# Replacements in a nanobody directed at an actinomycete 2'-5' RNA ligase

The nanobody covered a surface of the actinomycete 2'-5' RNA ligase made up of helices, strands and loops, where acidic side chains lay among nonpolar ones. All structures and binding outcomes below were computed by a predictive model, and none was measured.

Target sequence: MRTVGVSIAVPEPYFSQLREMRRAAGDPQADAVPPHVTLMPPTEVADGLIPAFTTHLHDVARDFAPFDMILRGTGTFRPTSPVVFVQLAQGVDSCEQLESAVRSGPIGRDLEFRYHPHVTIAHHVDDGALTHAFEVNKHYEAAFTVSEFHLYFQEDDGVWSPVEAFPLQG

Starting nanobody: QVQLVESGGGLVRTGGSLRLSCAASGSIFWEGLRKWYRQAPGLQREWIATIAGYDFIWYASSVEGRFTGSRENEETVYLYLNNLEPEDTAVYYCEVLSFYKFRRYWGQGTQVTVSS

Structure prediction before any mutation:
């Protein structure tokens, strides 16, 4: 068994900017989790299924074209979840389709909540820190082309290490 | 390219102490995590400590309370090994995990031998 995740990484210079927002919020995960849009949340997978899952991810990447993403402004899942994030202003439909495709392979999942693509910038911090992160970053904007997504494994120290990139070729 | 050099290993008696160092050069240090692993003969490599920036340092349960990590600067981190026991005998490795280009960099390791 190992814990896997699938996500879209945010490129530079936005990678560094978003990570610094998370550090400034005091989030202990700022250096263990790179800035990303989740396609598959942490999921335990039997080691024997990893090759089939990897093949599925290549198939997904083959069928989807690169697309533009715009990050703009902050949101929060409070009171349901103590999270502040940067919202997607563009690319939501593409992320929804990718998420659905990723979830429809050998590692299937039923969702507990409707999928809402976002970039987390504060979690595991108190309510005051969440509000501060929300307010100080509310005018943030980034724009880039999504041309790939990534498979990550969670290491023994809790750090998410990248394993493989899956270029979008559709 | 990142290059890593571990040093500070040696022969020490049970209950003794050592300071290991790991110096990294060449590339983007600030973007990567610095980790310590060890590998005893015939065993799998074991994670023991992770240093993220200057403020977050955490340990495997097997060494917590006896080993202490620190960062001197962007290039150099230390691992202080205290109250050493024969079971701590291993080659100790430093790793940099770079999120850029999905690269892991390892040093050649430094031998720690704890005698009874």
């Amino acid at each position: 068994m190992r814990t896997v995740g699938v996500s879209i990484a945010v490129p530079e210079p936005y990678f560094s900017q978003l990570r610094e927002m998370r550090r400034a919020a005091g989030d202990p995960q700022a250096d263990a989790v790179p800035p990303h849009v989740t396609l598959m949340p942490p999921t335990e997978v039997a080691d024997g299924l990893i090759p089939a899952f990897t093949t599925h991810l290549h198939d997904v990447a083959r069928d989807f074209a690169p697309f533009d993403m715009i990050l703009r402004g902050t949101g929060t899942f409070r009171p349901t979840s103590p999270v502040v994030f940067v919202q997607l202003a563009q690319g939501v439909d593409s992320c929804e389709q990718l998420e659905s495709a990723v979830r429809s392979g050998p590692i299937g999942r039923d969702l507990e909540f409707r999928y809402h693509p976002h970039v987390t910038i504060a979690h595991h911090v108190d309510d005051g820190a969440l509000t501060h992160a929300f307010e100080v970053n509310k005018h943030y904007e980034a724009a880039f082309t999504v041309s790939e997504f990534h498979l990550y494994f969670q290491e023994d120290d809790g750090v998410w290490s990248p394993v493989e990139a899956f270029p979008l070729q559709g | 390219q990142v290059q890593l050099v571990e040093s500070g290993g040696g022969l020490v008696r049970t209950g003794g102490s050592l300071r290991l160092s790991c110096a990294a050069s060449g590339s983007i240090f600030w973007e990567g995590l610095r980790k310590w692993y060890r590998q005893a003969p015939g065993l799998q490599r074991e994670w023991i400590a992770t240093i993220a920036g200057y403020d977050f340092i955490w340990y495997a349960s097997s060494v917590e309370g006896r080993f202490t990590g620190s960062r001197e600067n962007e290039e150099t981190v230390y691992l202080y090994l205290n109250n050493l026991e024969p079971e701590d005998t291993a080659v100790y490795y430093c790793e940099v995990l770079s999120f850029y280009k999905f690269r892991r960099y390892w040093g050649q390791g430094t031998q720690v031998t704890v005698s009874s």

Numbering is sequential along each chain, not by an antibody scheme. Each candidate was built on, and compared with, the incumbent, the best design up to that point.

## E31Y+T50S+L97Q+R104M

In the starting binder, Glu31 (CDR1) formed a salt bridge with target Arg19 but lay near the like-charged Glu12. Thr50 (CDR2) hydrogen-bonded to target Asp157. In CDR3, Leu97 touched target Ser161, and Arg104 bonded to target Glu155 and Ser161.

With all four replaced, the candidate was predicted to come out behind the incumbent. It could not be placed reliably on the target. The loss of salt bridges may have contributed, but no replacement was isolated.

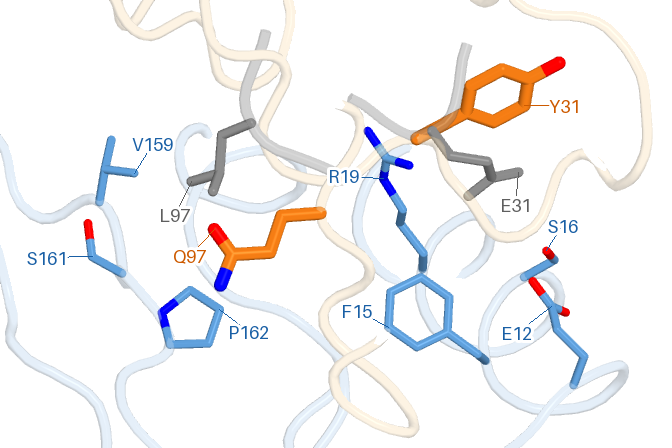
E31Y and L97Q are shown near target Arg19 and Ser161, with old side chains gray, new ones orange and target residues blue. Only one of the repeated predictions is pictured each time, with dashes for its possible hydrogen bonds; a bond that most other predictions lack is treated as absent in the text.

## E31D+F102I

This candidate shortened the binder's acidic residue beside Arg19 and replaced CDR3 Phe102, which lay against target His150 and the stretch from Pro162 to Ala165.

Its interface was predicted to bind better, and it became the incumbent. Ile102 kept the same partners, while binder Asp31 only grazed Arg19 and no longer sat close to Glu12. Binder Phe56 also reached target Arg23. Reduced repulsion or a snugger aliphatic fit could each have accounted for the gain.

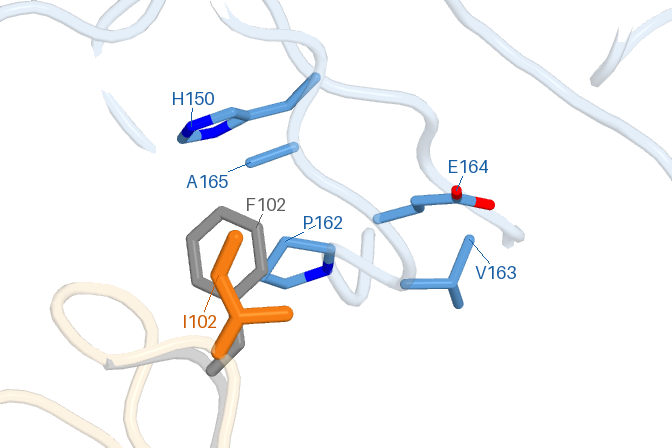
F102I is shown with target His150 and Pro162 through Ala165.

## D31S+L33D+L97F+R104K

Binder Asp31 lightly touched Arg19, and Leu33 (CDR1) rested on target Val159. Leu97 and Arg104 both met target Ser161, the arginine also pairing with Glu155.

Predicted binding went down sharply, and no dependable complex emerged. A carboxylate facing nonpolar Val159, in an already acidic region, was one plausible cause among the four changes.

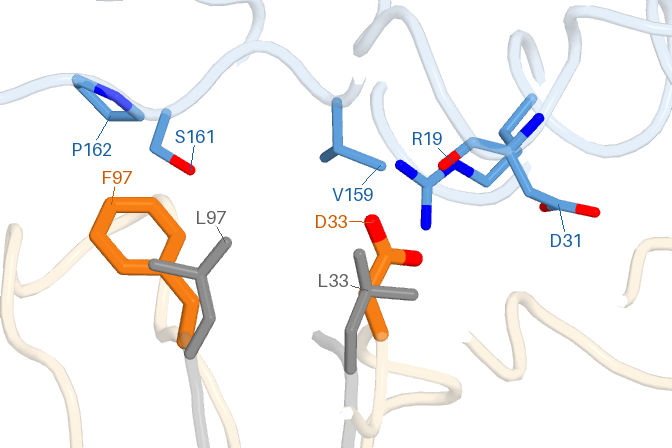
L33D and L97F are shown with target Val159, Ser161 and Pro162.

## W58R+I102Y

Binder Trp58 (CDR2) touched target Asp31 and Val159 and hydrogen-bonded to the Asp157 backbone. Ile102 covered the patch around target His150 and Pro162.

The model put this candidate far behind the incumbent and left its placement uncertain. Both replacements made a nonpolar contact more polar, but their effects could not be separated.

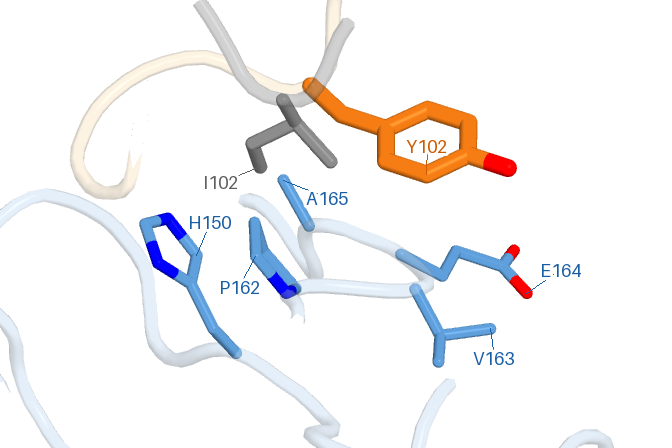
I102Y is shown with target His150 and Pro162 through Ala165.

## L33A+I102L

The replacements trimmed binder Leu33, which contacted Val159, and exchanged Ile102, beside His150 and Pro162, for its isomer.

The interface was expected to bind much worse, and no reliable pose was found. Alanine probably fell short of Val159, although altered branching at position 102 may also have mattered.

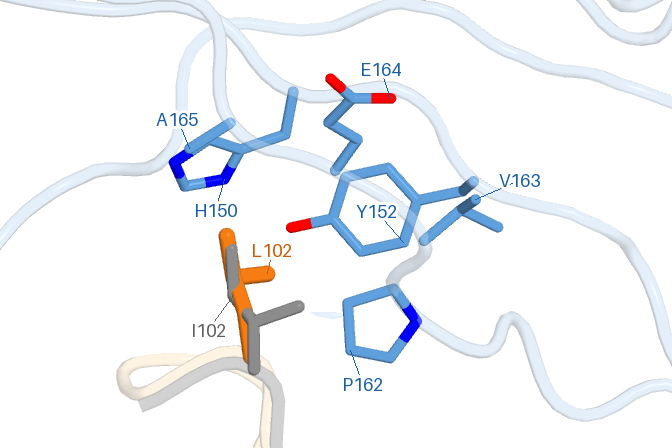
I102L is shown with target His150, Tyr152 and Pro162 through Ala165.

## F56Q+I102Y

Binder Phe56 (CDR2) leaned on target Arg23, and Ile102 on the His150 and Pro162 patch.

Predicted binding went down, again without a trustworthy pose. Both candidates carrying Tyr102 had lost, so its hydroxyl may have fitted poorly where phenylalanine had been accommodated. Each, however, carried a second replacement.

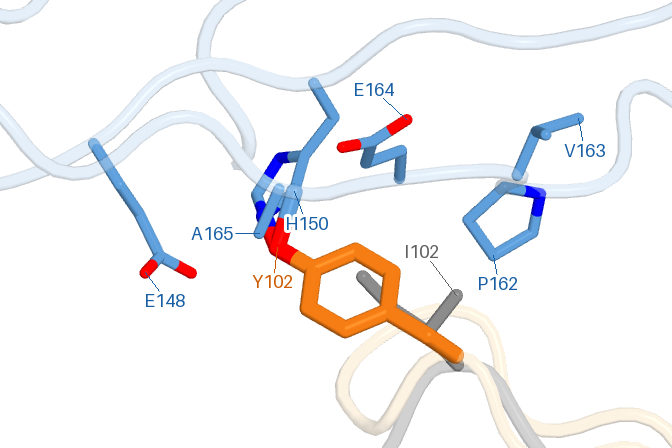
I102Y is shown with target Glu148, His150 and Pro162 through Ala165.

## L33S

Here the only change was to binder Leu33, the partner of target Val159.

The candidate was computed to fall far behind the incumbent and had no settled position on the target. Serine is short and polar, and presumably could not cover the valine. Together with the aspartate and alanine candidates, this suggested that position 33 needed nonpolar bulk.

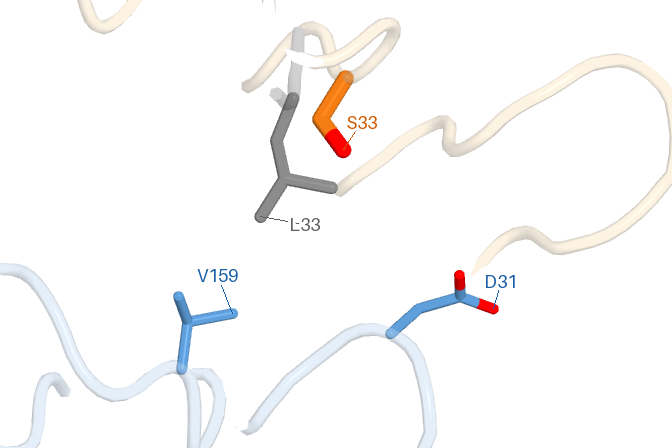
L33S is shown with target Asp31 and Val159, the variant laid onto the earlier design's pose.

## Y100V

Binder Tyr100, in CDR3, made no consistent contact with the target.

With valine there, the interface was predicted to bind far better, and the candidate became the incumbent. Val100 settled against target Glu12 and Phe15. Nearby, binder Leu97 gained Pro162 while Phe99 lost Val159 and Pro162, and Phe56 moved from Arg23 to Pro28. A compact nonpolar side chain apparently fitted beside Phe15 where tyrosine had not, letting the loop reseat.

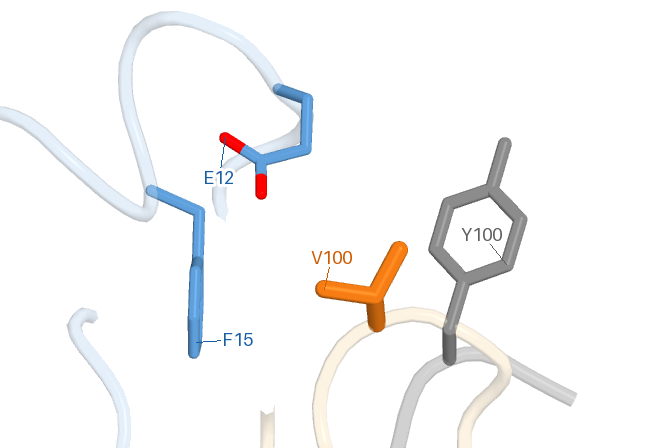
Y100V is shown with target Glu12 and Phe15.

## D31G

In the new incumbent, binder Asp31 hydrogen-bonded through its backbone to target Arg19.

Removing the side chain sent predicted binding steeply down and left the pose unresolved. Glycine retains the backbone groups, so that bond alone did not explain the result. Greater CDR1 flexibility, or the loss of negative charge near Arg19, may have been responsible.

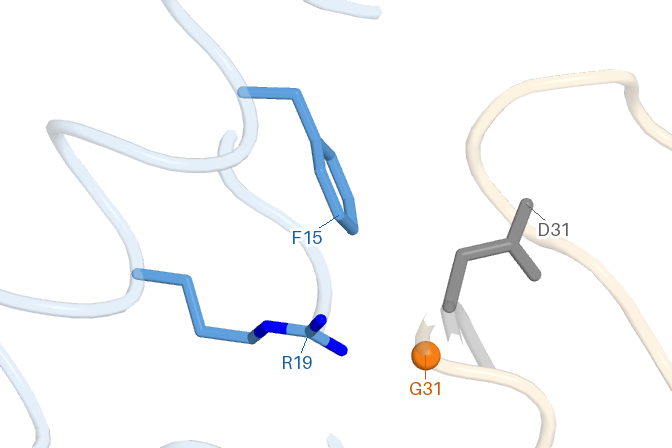
D31G is shown with target Phe15 and Arg19, the variant laid onto the earlier design's pose.

## A52G

Binder Ala52 (CDR2) sat against target Asp31 and Ala32.

The glycine candidate was predicted to trail the incumbent. Gly52 only brushed target Asp31, and although the binder's Gly53 backbone bonded to that residue, Trp58 lost its hydrogen bond to the Asp157 backbone. The methyl group probably filled a small space and held CDR2 in position.

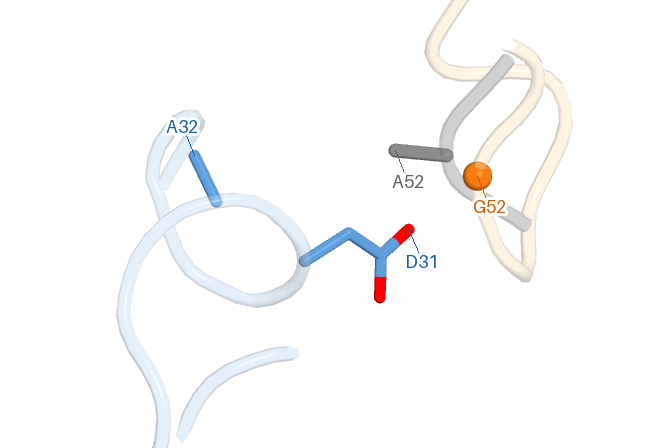
A52G is shown with target Asp31 and Ala32.

## F56L+R104I

At this stage binder Phe56 contacted target Pro28, and Arg104 rested on Ser161 without its original salt bridge.

The interface was predicted to bind about the same, and the incumbent was retained. Leu56 made slight contact with Pro28 and Ala32, while Ile104 lay against Pro162. The charge at position 104 seemed dispensable here, though a gain and a loss could have cancelled.

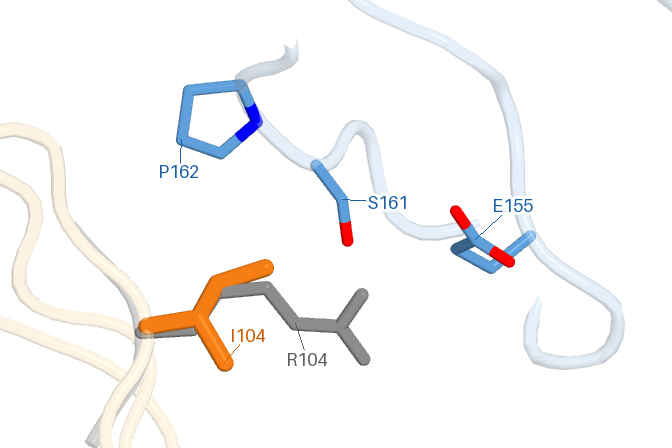
R104I is shown with target Glu155, Ser161 and Pro162.

## F29S+Y54S+W58K+L97V

Binder Phe29 (CDR1) and Tyr54 (CDR2) had no lasting target contacts. Trp58 lay against Asp157 and Val159 and bonded to the Asp157 backbone, while Leu97 touched Ser161 and Pro162.

Predicted binding went up, and all four replacements were carried forward. Lys58 preserved the backbone bond, Val97 kept Pro162, Ser54 grazed target Asp31, and Ser29 stayed clear. Binder Lys35 gained a hydrogen bond to Ser161, and Phe56 shifted onto Ala32 and Val159.

The smaller side chains may have allowed closer seating, with Phe56 taking over from tryptophan at Val159. No single replacement could be credited. Since the earlier Arg58 candidate had lost, albeit with Tyr102, positive charge at position 58 was not established as the cause.

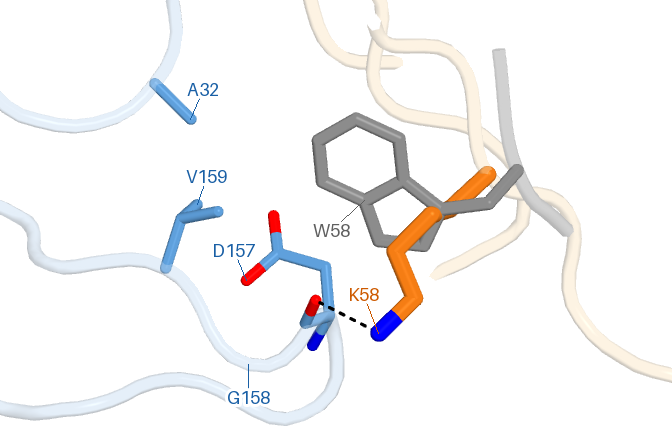
W58K is shown with target Ala32, Asp157, Gly158 and Val159.

## A52G on the Lys58 background

Binder Ala52 still contacted target Asp31 and Ala32 in this incumbent.

The candidate was predicted to come out behind. Gly52 kept only a faint contact with target Asp31. New backbone hydrogen bonds formed from binder Trp30 and Gly53, but Lys58 lost its bond to Asp157 and Lys35 its bond to Ser161. The repeated pattern supported a positioning role for the alanine.

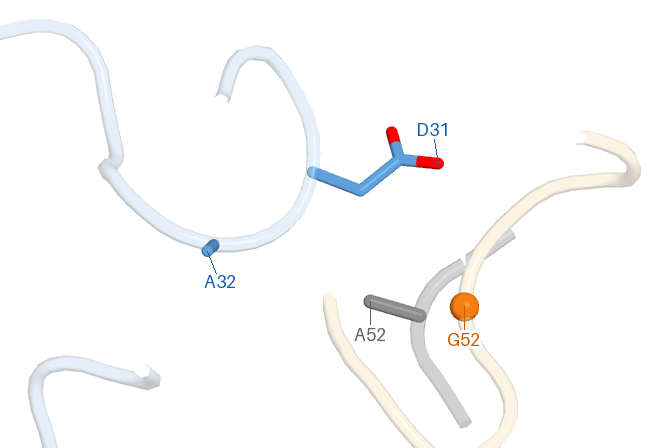
A52G is shown beside target Asp31 and Ala32.

## A52G+R103K

The replacement of binder Ala52, next to target Asp31 and Ala32, was combined with one at CDR3 Arg103, which had no regular partner.

The interface was expected to bind worse. Lys103 just reached Pro162, Gly52 skimmed target Asp31, and the bond from Lys58 to Asp157 disappeared again. Glycine alone had produced a comparable loss, so it was the likelier cause.

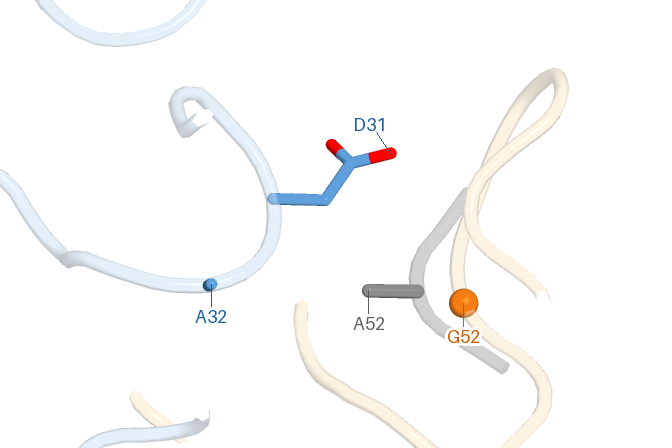
A52G is shown with target Asp31 and Ala32 in the doubly replaced candidate.

## F56I+R103K

Binder Phe56 spanned target Ala32 and Val159, while Arg103 remained without a steady contact.

Predicted binding dropped greatly. Ile56 held no stable contact, and Lys103 again only grazed Pro162. Isoleucine probably lacked the reach to bridge the two target residues, although the lysine's effect was not isolated. Leucine had been tolerated earlier, but alongside Ile104 and while Trp58 still covered Val159.

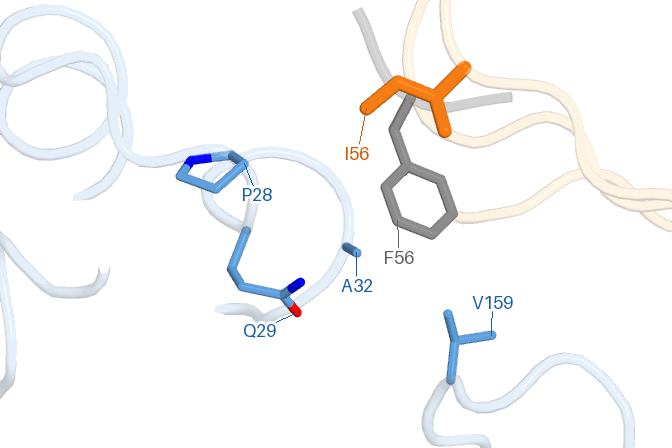
F56I is shown with target Pro28, Gln29, Ala32 and Val159.

## W30K

Binder Trp30, in CDR1, had no persistent contact with the target.

The candidate was predicted to fall behind the incumbent, even though Lys30 bonded through its backbone to Arg19 and binder Arg104 regained Ser161. The contacts did not explain the loss. Tryptophan may have supported the loop's shape, or lysine may have been unfavorable near Arg19.

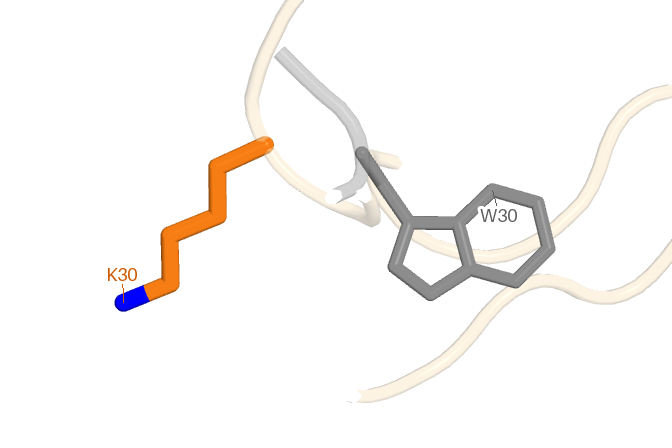
W30K is shown alone, as no target residue was close enough to be drawn.

## Overall best design and target preferences

The best design was F29S+E31D+Y54S+W58K+L97V+Y100V+F102I. It was predicted to bind far better than the starting nanobody, with a confidently modelled interface.

Final nanobody: QVQLVESGGGLVRTGGSLRLSCAASGSISWDGLRKWYRQAPGLQREWIATIAGSDFIKYASSVEGRFTGSRENEETVYLYLNNLEPEDTAVYYCEVVSFVKIRRYWGQGTQVTVSS

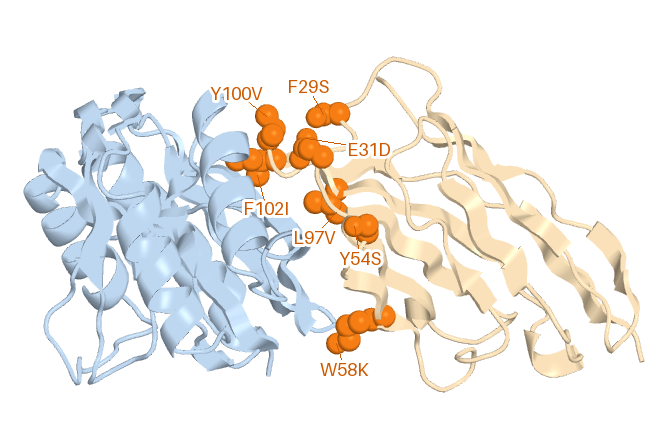
The whole final complex is shown with the target pale blue, the binder pale orange and the side chains that differ from the start as orange spheres.

The predictions favored nonpolar coverage of several target patches. Binder Leu33 and Phe56 covered Val159, Phe99 and Val100 met Phe15, and Val97 and Ile102 lay against Pro162, the isoleucine also reaching His150. Single replacements gave the clearest support to a compact nonpolar residue at position 100, nonpolar bulk at 33 and a methyl group at 52.

The favored design also surrounded target Asp157 with polar partners: a salt bridge from binder Lys35, a hydrogen bond from Thr50 and a bond from Lys58 to its backbone, with framework Trp47 alongside. It kept an aspartate at binder position 31, near target Arg19.

The predictions disfavored glycine at binder positions 31 and 52, small or polar residues at 33, and lysine in place of Trp30. Tyr102 and Ile56 were also associated with losses, though only in combination with other replacements.